Client: The target site has a tryptophan on one of its strands. What is the protein, and what binder do we start from?

Consultant: It is an antibiotic biosynthesis monooxygenase from an Acidimicrobiia bacterium, and the design is an 81-residue minibinder. Every structure and binding effect here is predicted, not measured.

Client: The target sequence is MSDTNGNEVLSVVAWVRAEPGAEDTVRETLAGFVAPTLKEEGCVDYQLHGVNDDPGLFYFVEYWRSEEDLERHIASPHIRDGSDAVTHLILEHGEMRMTQIA

The starting binder is MLTEEQIEKIKAAIRESLRNLGYKDVEVEFEPDDEDIEFRVVADGQEARAVAVVKEHGDNTYAYAWYEINGIRVFYRAKLN

Here is the predicted structure of the unmutated complex.
């Protein structure tokens, strides 16, 4: 249900699969996103998770004040530069944007 | 300019990516556009478009395919050389 309520938190689940052998480099780069992202005004929470028994698969669990704040984050230099530095080591990444309903 | 072999590598990567999401019957057709490397995708009867960009890193050439299906946005890499 699309809603114009400006108080709704945008939820994001995103994943990143590293090329075999690049797991530590990808992990370090992704982990470096966390502290600067938490300082962004629109960031409600931003977590990086490893997947048990799958060292090359990482998940972000994110909460944003609005979609505009998420887009600002994606366009930010720290994300853009960090992503560019590691993209050749990533086999796949994707995201799902969700609205919390309970 | 993409060769036929490179096009087939990108198609295979898109198929593999969609199968990793759980789609079983995946068809990918190259549909060149004036400006874009584009593909028509049918995954379990659902249509999507995939766009690829080519990037070089060292001696390697990669295609990154982008698509969106059922609200999920995915980028997937294919090695072209």
């Amino acid at each position: 249900m699309s809603d114009t309520n400006g108080n709704e938190v945008l939820s994001v689940v995103a994943w990143v699969r590293a090329e075999p052998g690049a797991e530590d480099t990808v992990r370090e780069t992704l982990a470096g996103f966390v502290a600067p992202t938490l300082k962004e005004e629109g960031c409600v929470d931003y977590q990086l998770h490893g997947v048990n028994d799958d060292p090359g698969l990482f998940y972000f669990v994110e909460y944003w004040r609005s979609e505009e704040d998420l887009e600002r984050h994606i366009a930010s230099p720290h994300i853009r530069d960090g992503s560019d530095a590691v993209t050749h080591l990533i086999l796949e990444h994707g995201e799902m944007r969700m609205t919390q309903i309970a | 300019m993409l060769t036929e072999e490179q096009i087939e590598k990108i198609k295979a990567a898109i198929r593999e990516s969609l199968r990793n999401l759980g789609y079983k019957d995946v068809e990918v057709e190259f549909e060149p556009d004036d400006e874009d490397i584009e593909f028509r995708v049918v995954a379990d009867g659902q249509e999507a478009r995939a766009v690829a960009v080519v990037k070089e890193h060292g001696d390697n050439t990669y295609a990154y395919a982008w698509y969106e299906i059922n609200g999920i946005r995915v980028f997937y890499r294919a090695k072209l050389n």

How do they meet?

Consultant: Edge to edge, as paired strands. The backbones of binder R73, F75 and R77 hydrogen-bond to target E95, H93 and L91, while binder L21, I72 and V74 gather around that tryptophan, W15. Each trial mutates the parent, meaning the best binder so far.

Client: If you tried F75S+R77W in the binder, what would you anticipate?

Consultant: A predicted decline, with no reliable pose. In the parent, F75 rests on target H93, and R77 forms a salt bridge with target E19 and a hydrogen bond to the H88 backbone. Serine offers little packing and tryptophan no charge, so either could be responsible.

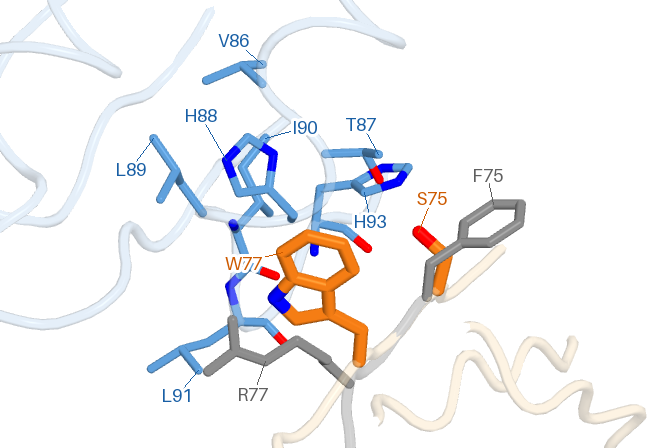
F75S+R77W overlaid on the parent's pose near target H88, L91 and H93, with old side chains gray, new ones orange and target residues blue. Here and below, any dashes link polar atoms that lie close in one sampled model; only those that persist from model to model count as bonds in the text.

Client: What would you expect V26I+F75M to do to binding?

Consultant: Probably strengthen it greatly, and this becomes the parent. M75 keeps phenylalanine's backbone bond and packing with target H93, while position 26, on the binder's first strand, stays out of steady contact. Flexible methionine may fit better, or isoleucine may firm up the fold. The contacts don't explain it: binder S17 and V74 even loosen from target E92.

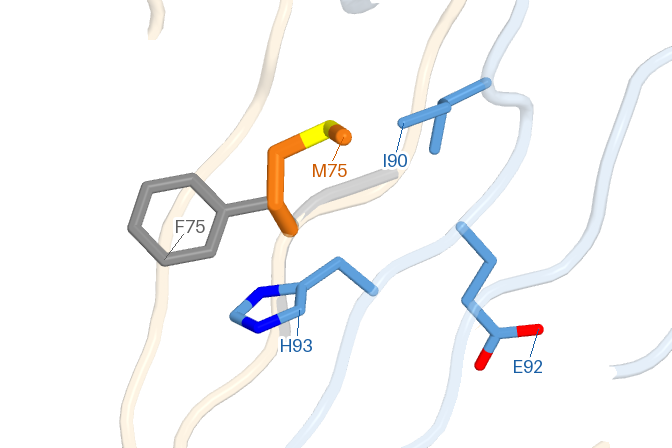
F75M beside target I90, E92 and H93.

Client: Gain, loss or no change from R73S+R77Y?

Consultant: A large predicted loss, and the pose becomes uncertain. The arginines form salt bridges at opposite ends of the paired strand, R73 with target E95 and R77 with E19. Neutral replacements can make neither.

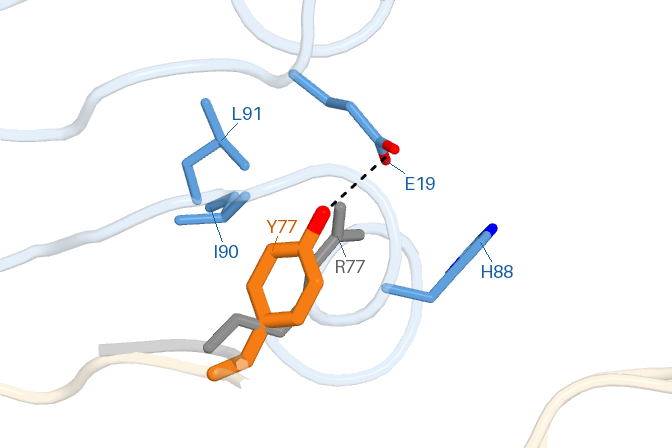
R77Y with target E19, H88 and L91.

Client: What outcome would you anticipate for R73Y+V74H?

Consultant: A steep decline in modelled binding. Y73 keeps the backbone bond to target E95 but loses the salt bridge and packing. H74 reaches target W15 and hydrogen-bonds to E92, yet binder L21 leaves W15. The new contacts apparently don't compensate.

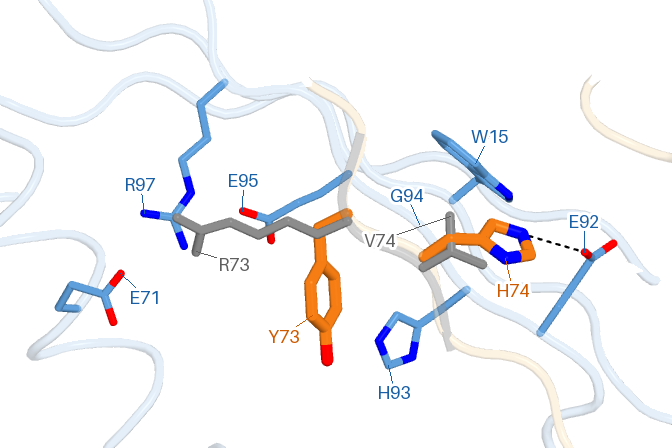
R73Y+V74H near target W15, E92 and E95.

Client: What should R73K+R77A do to binding strength?

Consultant: Probably weaken it greatly. The binder shifts in the model: position 73 pairs with target R97 instead of E95, and 77 with H93 instead of L91. Lysine finds a salt bridge with target E67. A two-residue slip suggests the arginines help set the strand's register.

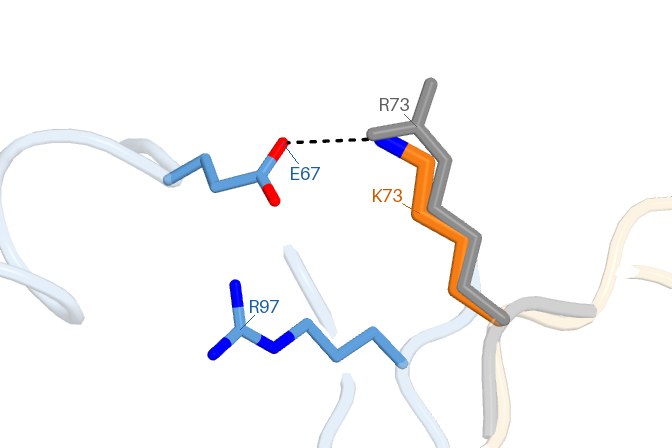
R73K near target E67 and R97, with the parent overlaid on the variant's pose.

Client: Gain, loss or neither from Y76W+R77N?

Consultant: A heavy predicted loss, with no dependable pose. Tryptophan adds bulk where tyrosine lay against target E92, and asparagine is too short and uncharged to replace arginine's bridge to E19.

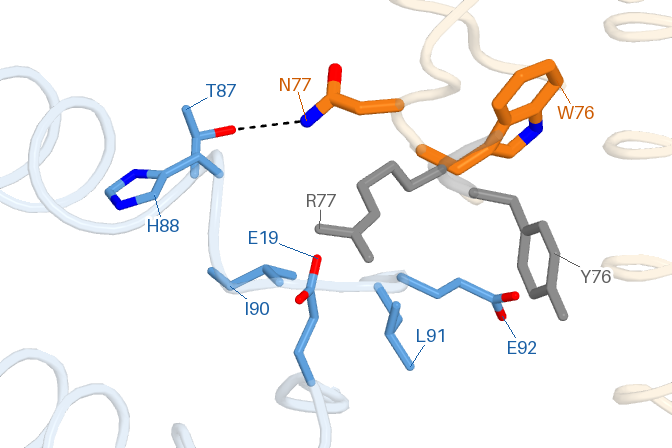
Y76W+R77N around target E19, L91 and E92.

Client: If you tried V74K+Y76W, what would you anticipate?

Consultant: A sharp predicted decline. Where valine only grazed the target, K74 forms a salt bridge with E92 and touches G94. W76 still meets E92, but binder L21 loses W15. Charge beside that ring or bulk at 76 may cost more than the bridge earns.

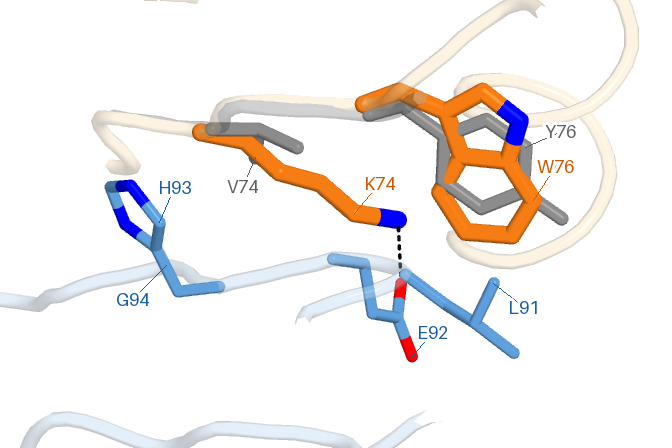
V74K+Y76W along target L91, E92 and G94.

Client: What would you expect of H57S+R77T?

Consultant: Probably much weaker binding. H57, on the binder's third strand, packs and hydrogen-bonds with target H88, which serine hardly reaches. T77 bonds to the target's I90 and L91 backbone but gives up E19 and H88. Losing both holds on H88, plus the salt bridge, seems to outweigh new contacts elsewhere.

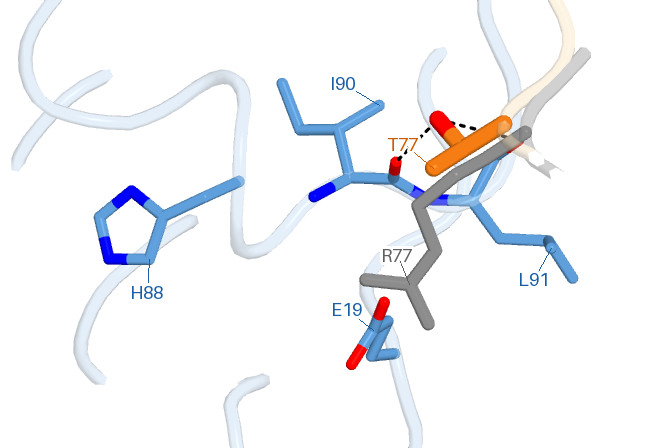
R77T with target E19, H88, I90 and L91.

Client: Gain, loss or no change with R73N+R77P?

Consultant: A large computed loss, without a trustworthy pose. The charges that pair with target E95 and E19 are both gone, and proline also lacks the backbone NH used in strand pairing, here opposite L91.

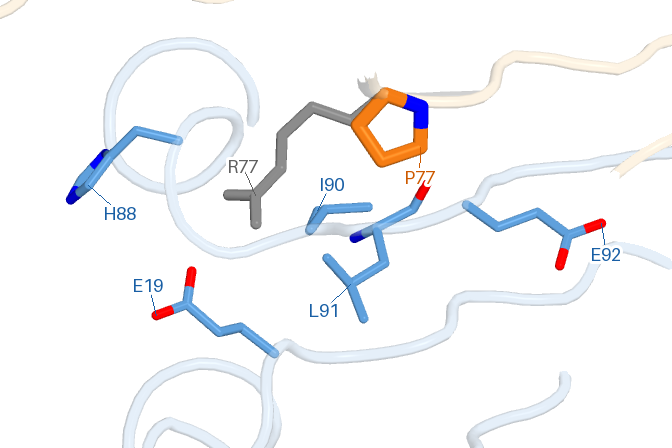
R77P overlaid on the parent's pose near target E19 and L91.

Client: What do you anticipate from V74I+M75P?

Consultant: A severe predicted decline, again with no clear pose. Isoleucine adds just one carbon at a light contact. Proline is the likelier cause, since it would disrupt the backbone pairing with target H93 in mid-strand.

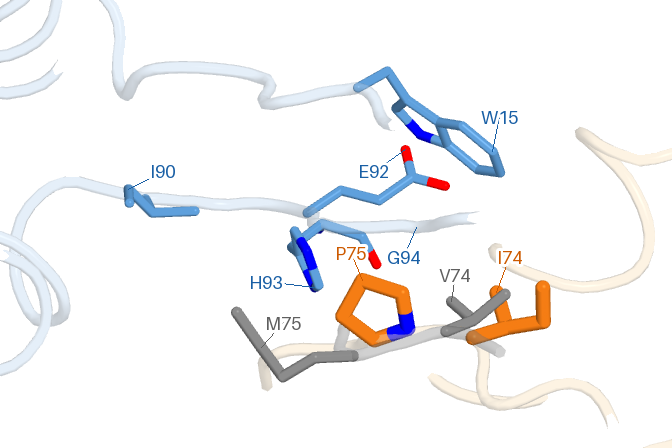
V74I+M75P overlaid on the parent's pose near target W15, E92 and H93.

Client: What might Q46V+Y76V do to binding?

Consultant: Probably strengthen it, so this is the new parent. Position 46, on the third strand, has no steady target contact either way. V76 only brushes target E92, where tyrosine packed, and binder S17 and V74 regain their contacts with E92. Valine favors strands and may leave its neighbors room, though neither mutation is tested alone.

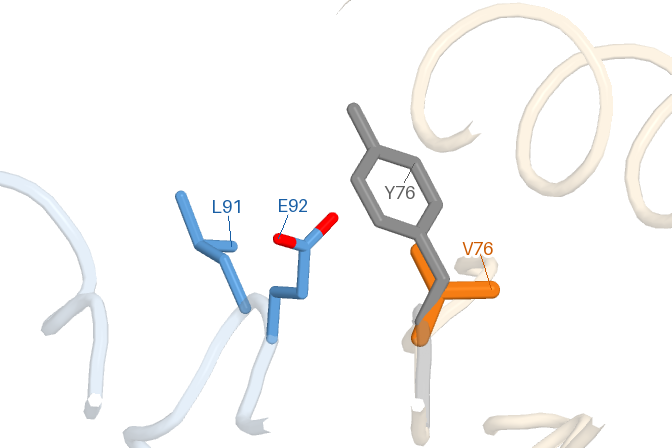
Y76V beside target L91 and E92.

Client: Gain, loss or no change from H57Y+R77Y?

Consultant: A large predicted loss, with the pose unresolved. Both parent residues hydrogen-bond to target H88. Two tyrosines may crowd that spot, and neither supplies a charge for E19.

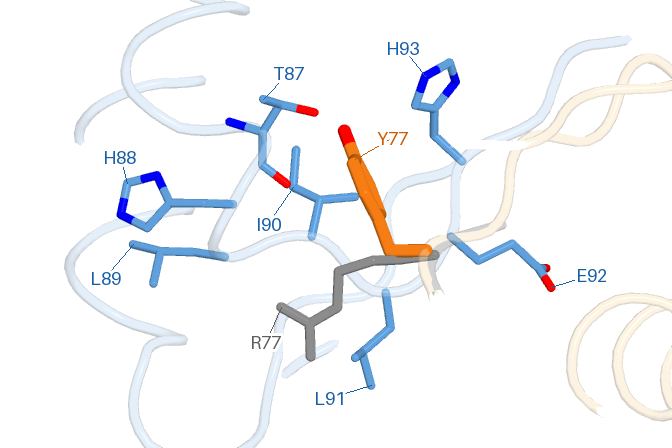
R77Y overlaid on the parent's pose near target H88, L91 and H93.

Client: If you tried Y64W+I72T, what would follow?

Consultant: A steep predicted decline. Y64, on the binder's fourth strand, packs on target T87 and hydrogen-bonds to its backbone; tryptophan lacks that hydroxyl and meets I90 instead. T72 still touches target W15, but is smaller and more polar. Binder S17 and H57 also lose their hydrogen bonds to the target.

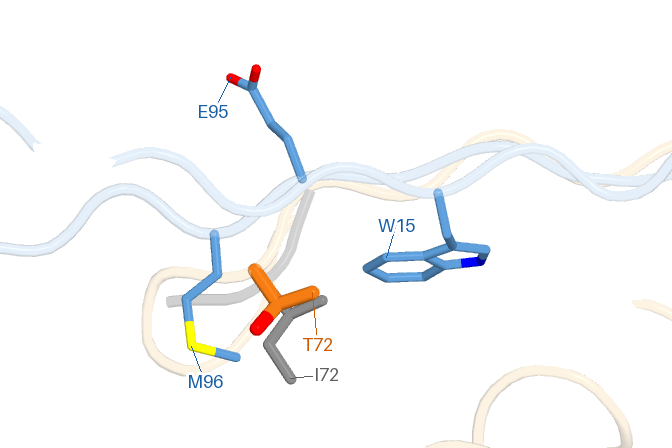
I72T near target W15, E95 and M96.

Client: What would you expect H57Q+R77Y to do?

Consultant: Probably weaken binding greatly. Q57 scarcely touches target H88. Y77 packs broadly, from target T87 to H93, and hydrogen-bonds to H93, but lacks arginine's links to E19 and H88. Those specific polar contacts seem worth more than extra surface.

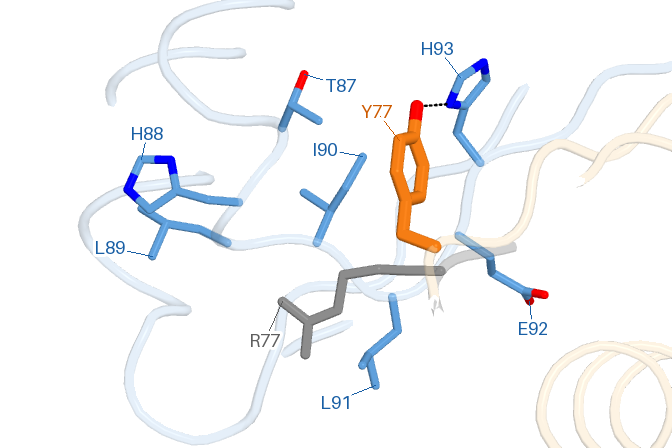
R77Y among target T87, I90, L91 and H93.

Client: Gain, loss or neither from G71Q+V76I?

Consultant: A large modelled loss. Loop position 71 just skims target E95 and M96 either way. I76 packs on target E92, while binder Y64 loses its packing on T87. The contacts hardly explain so large an effect; the loop may need glycine's flexibility.

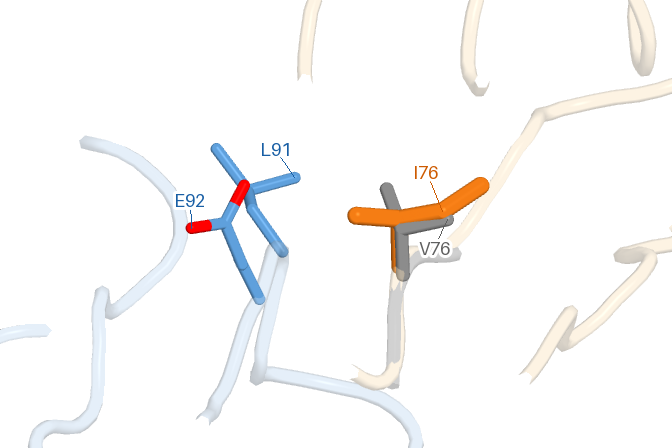
V76I beside target L91 and E92.

Client: What outcome would you anticipate for I72Y+V74M?

Consultant: Essentially no predicted change, so the parent stays. Both still cover target W15, with Y72 adding M96 and M74 adding G94. That may offset three lost contacts: binder S17 with E92, L21 with W15, and R73's salt bridge with E95.

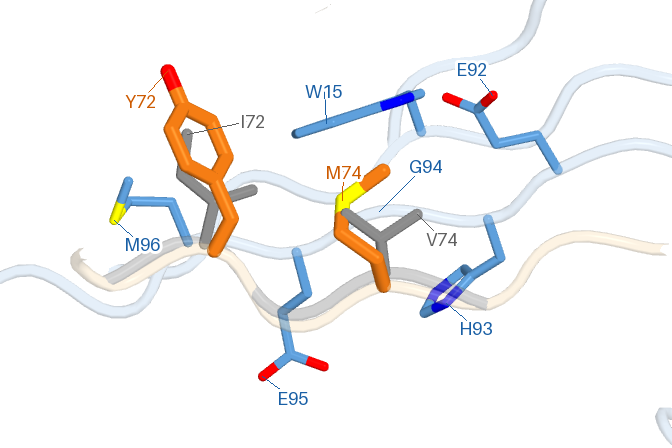
I72Y+V74M around target W15, G94 and M96.

Client: What should V76P+R77F do to binding?

Consultant: Probably weaken it greatly, and no convincing pose emerges. Proline likely distorts the strand opposite target L91 and E92, while phenylalanine cannot make arginine's side-chain bonds to E19 and H88.

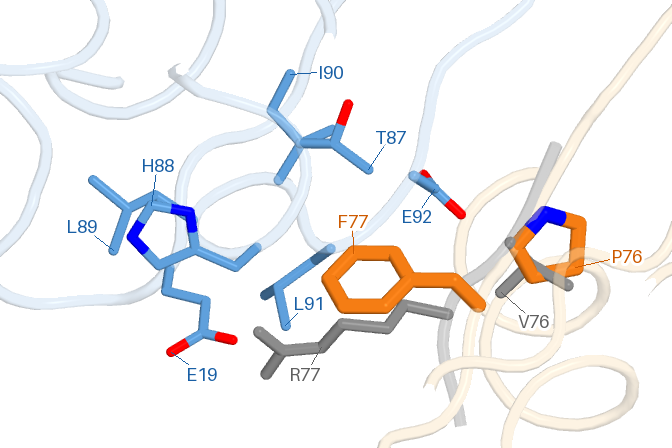
V76P+R77F near target E19, L91 and E92.

Client: Gain, loss or no change from I72R+R77K?

Consultant: A predicted loss. K77 preserves the bonds to target E19, H88 and L91. R72, however, leaves target W15 for M96, and binder R73 loses its bridge to E95. That points toward position 72, without clearing lysine.

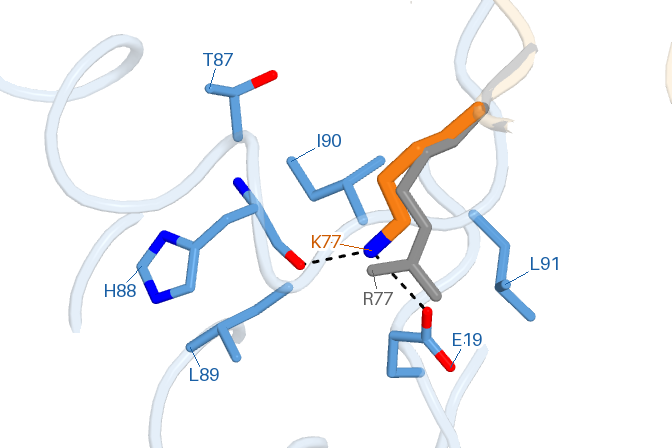
R77K with target E19, H88 and L91.

Client: Which design comes out best overall?

Consultant: The one carrying V26I+Q46V+F75M+Y76V, with a confidently modelled interface and far better predicted binding than the start.

Its sequence is MLTEEQIEKIKAAIRESLRNLGYKDIEVEFEPDDEDIEFRVVADGVEARAVAVVKEHGDNTYAYAWYEINGIRVMVRAKLN

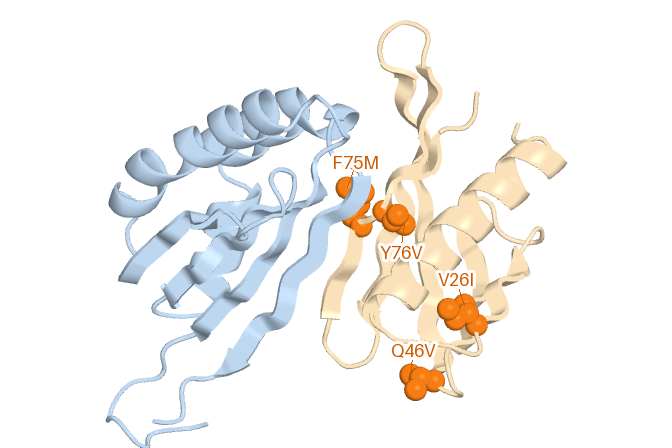
The final complex, target pale blue and binder pale orange, with side chains that differ from the start as orange spheres.

Client: So what does this target want from a binder?

Consultant: The predictions favor an unbroken strand, with binder positions 73, 75 and 77 pairing to target E95, H93 and L91. They favor arginine at both ends, facing E95 and E19; every trial replacing either fares worse, though always alongside another mutation. The best design has methionine at 75 against H93 and a compact valine at 76.

Target W15 suits uncharged, largely hydrophobic neighbors at binder 21, 72 and 74, with some latitude in size at the latter two. Binder H57 and Y64 hold target H88 and T87 through packing and hydrogen bonds. The predictions argue against proline in the pairing strand, positive charge at 72 or 74, and trading those polar anchors for aromatic bulk.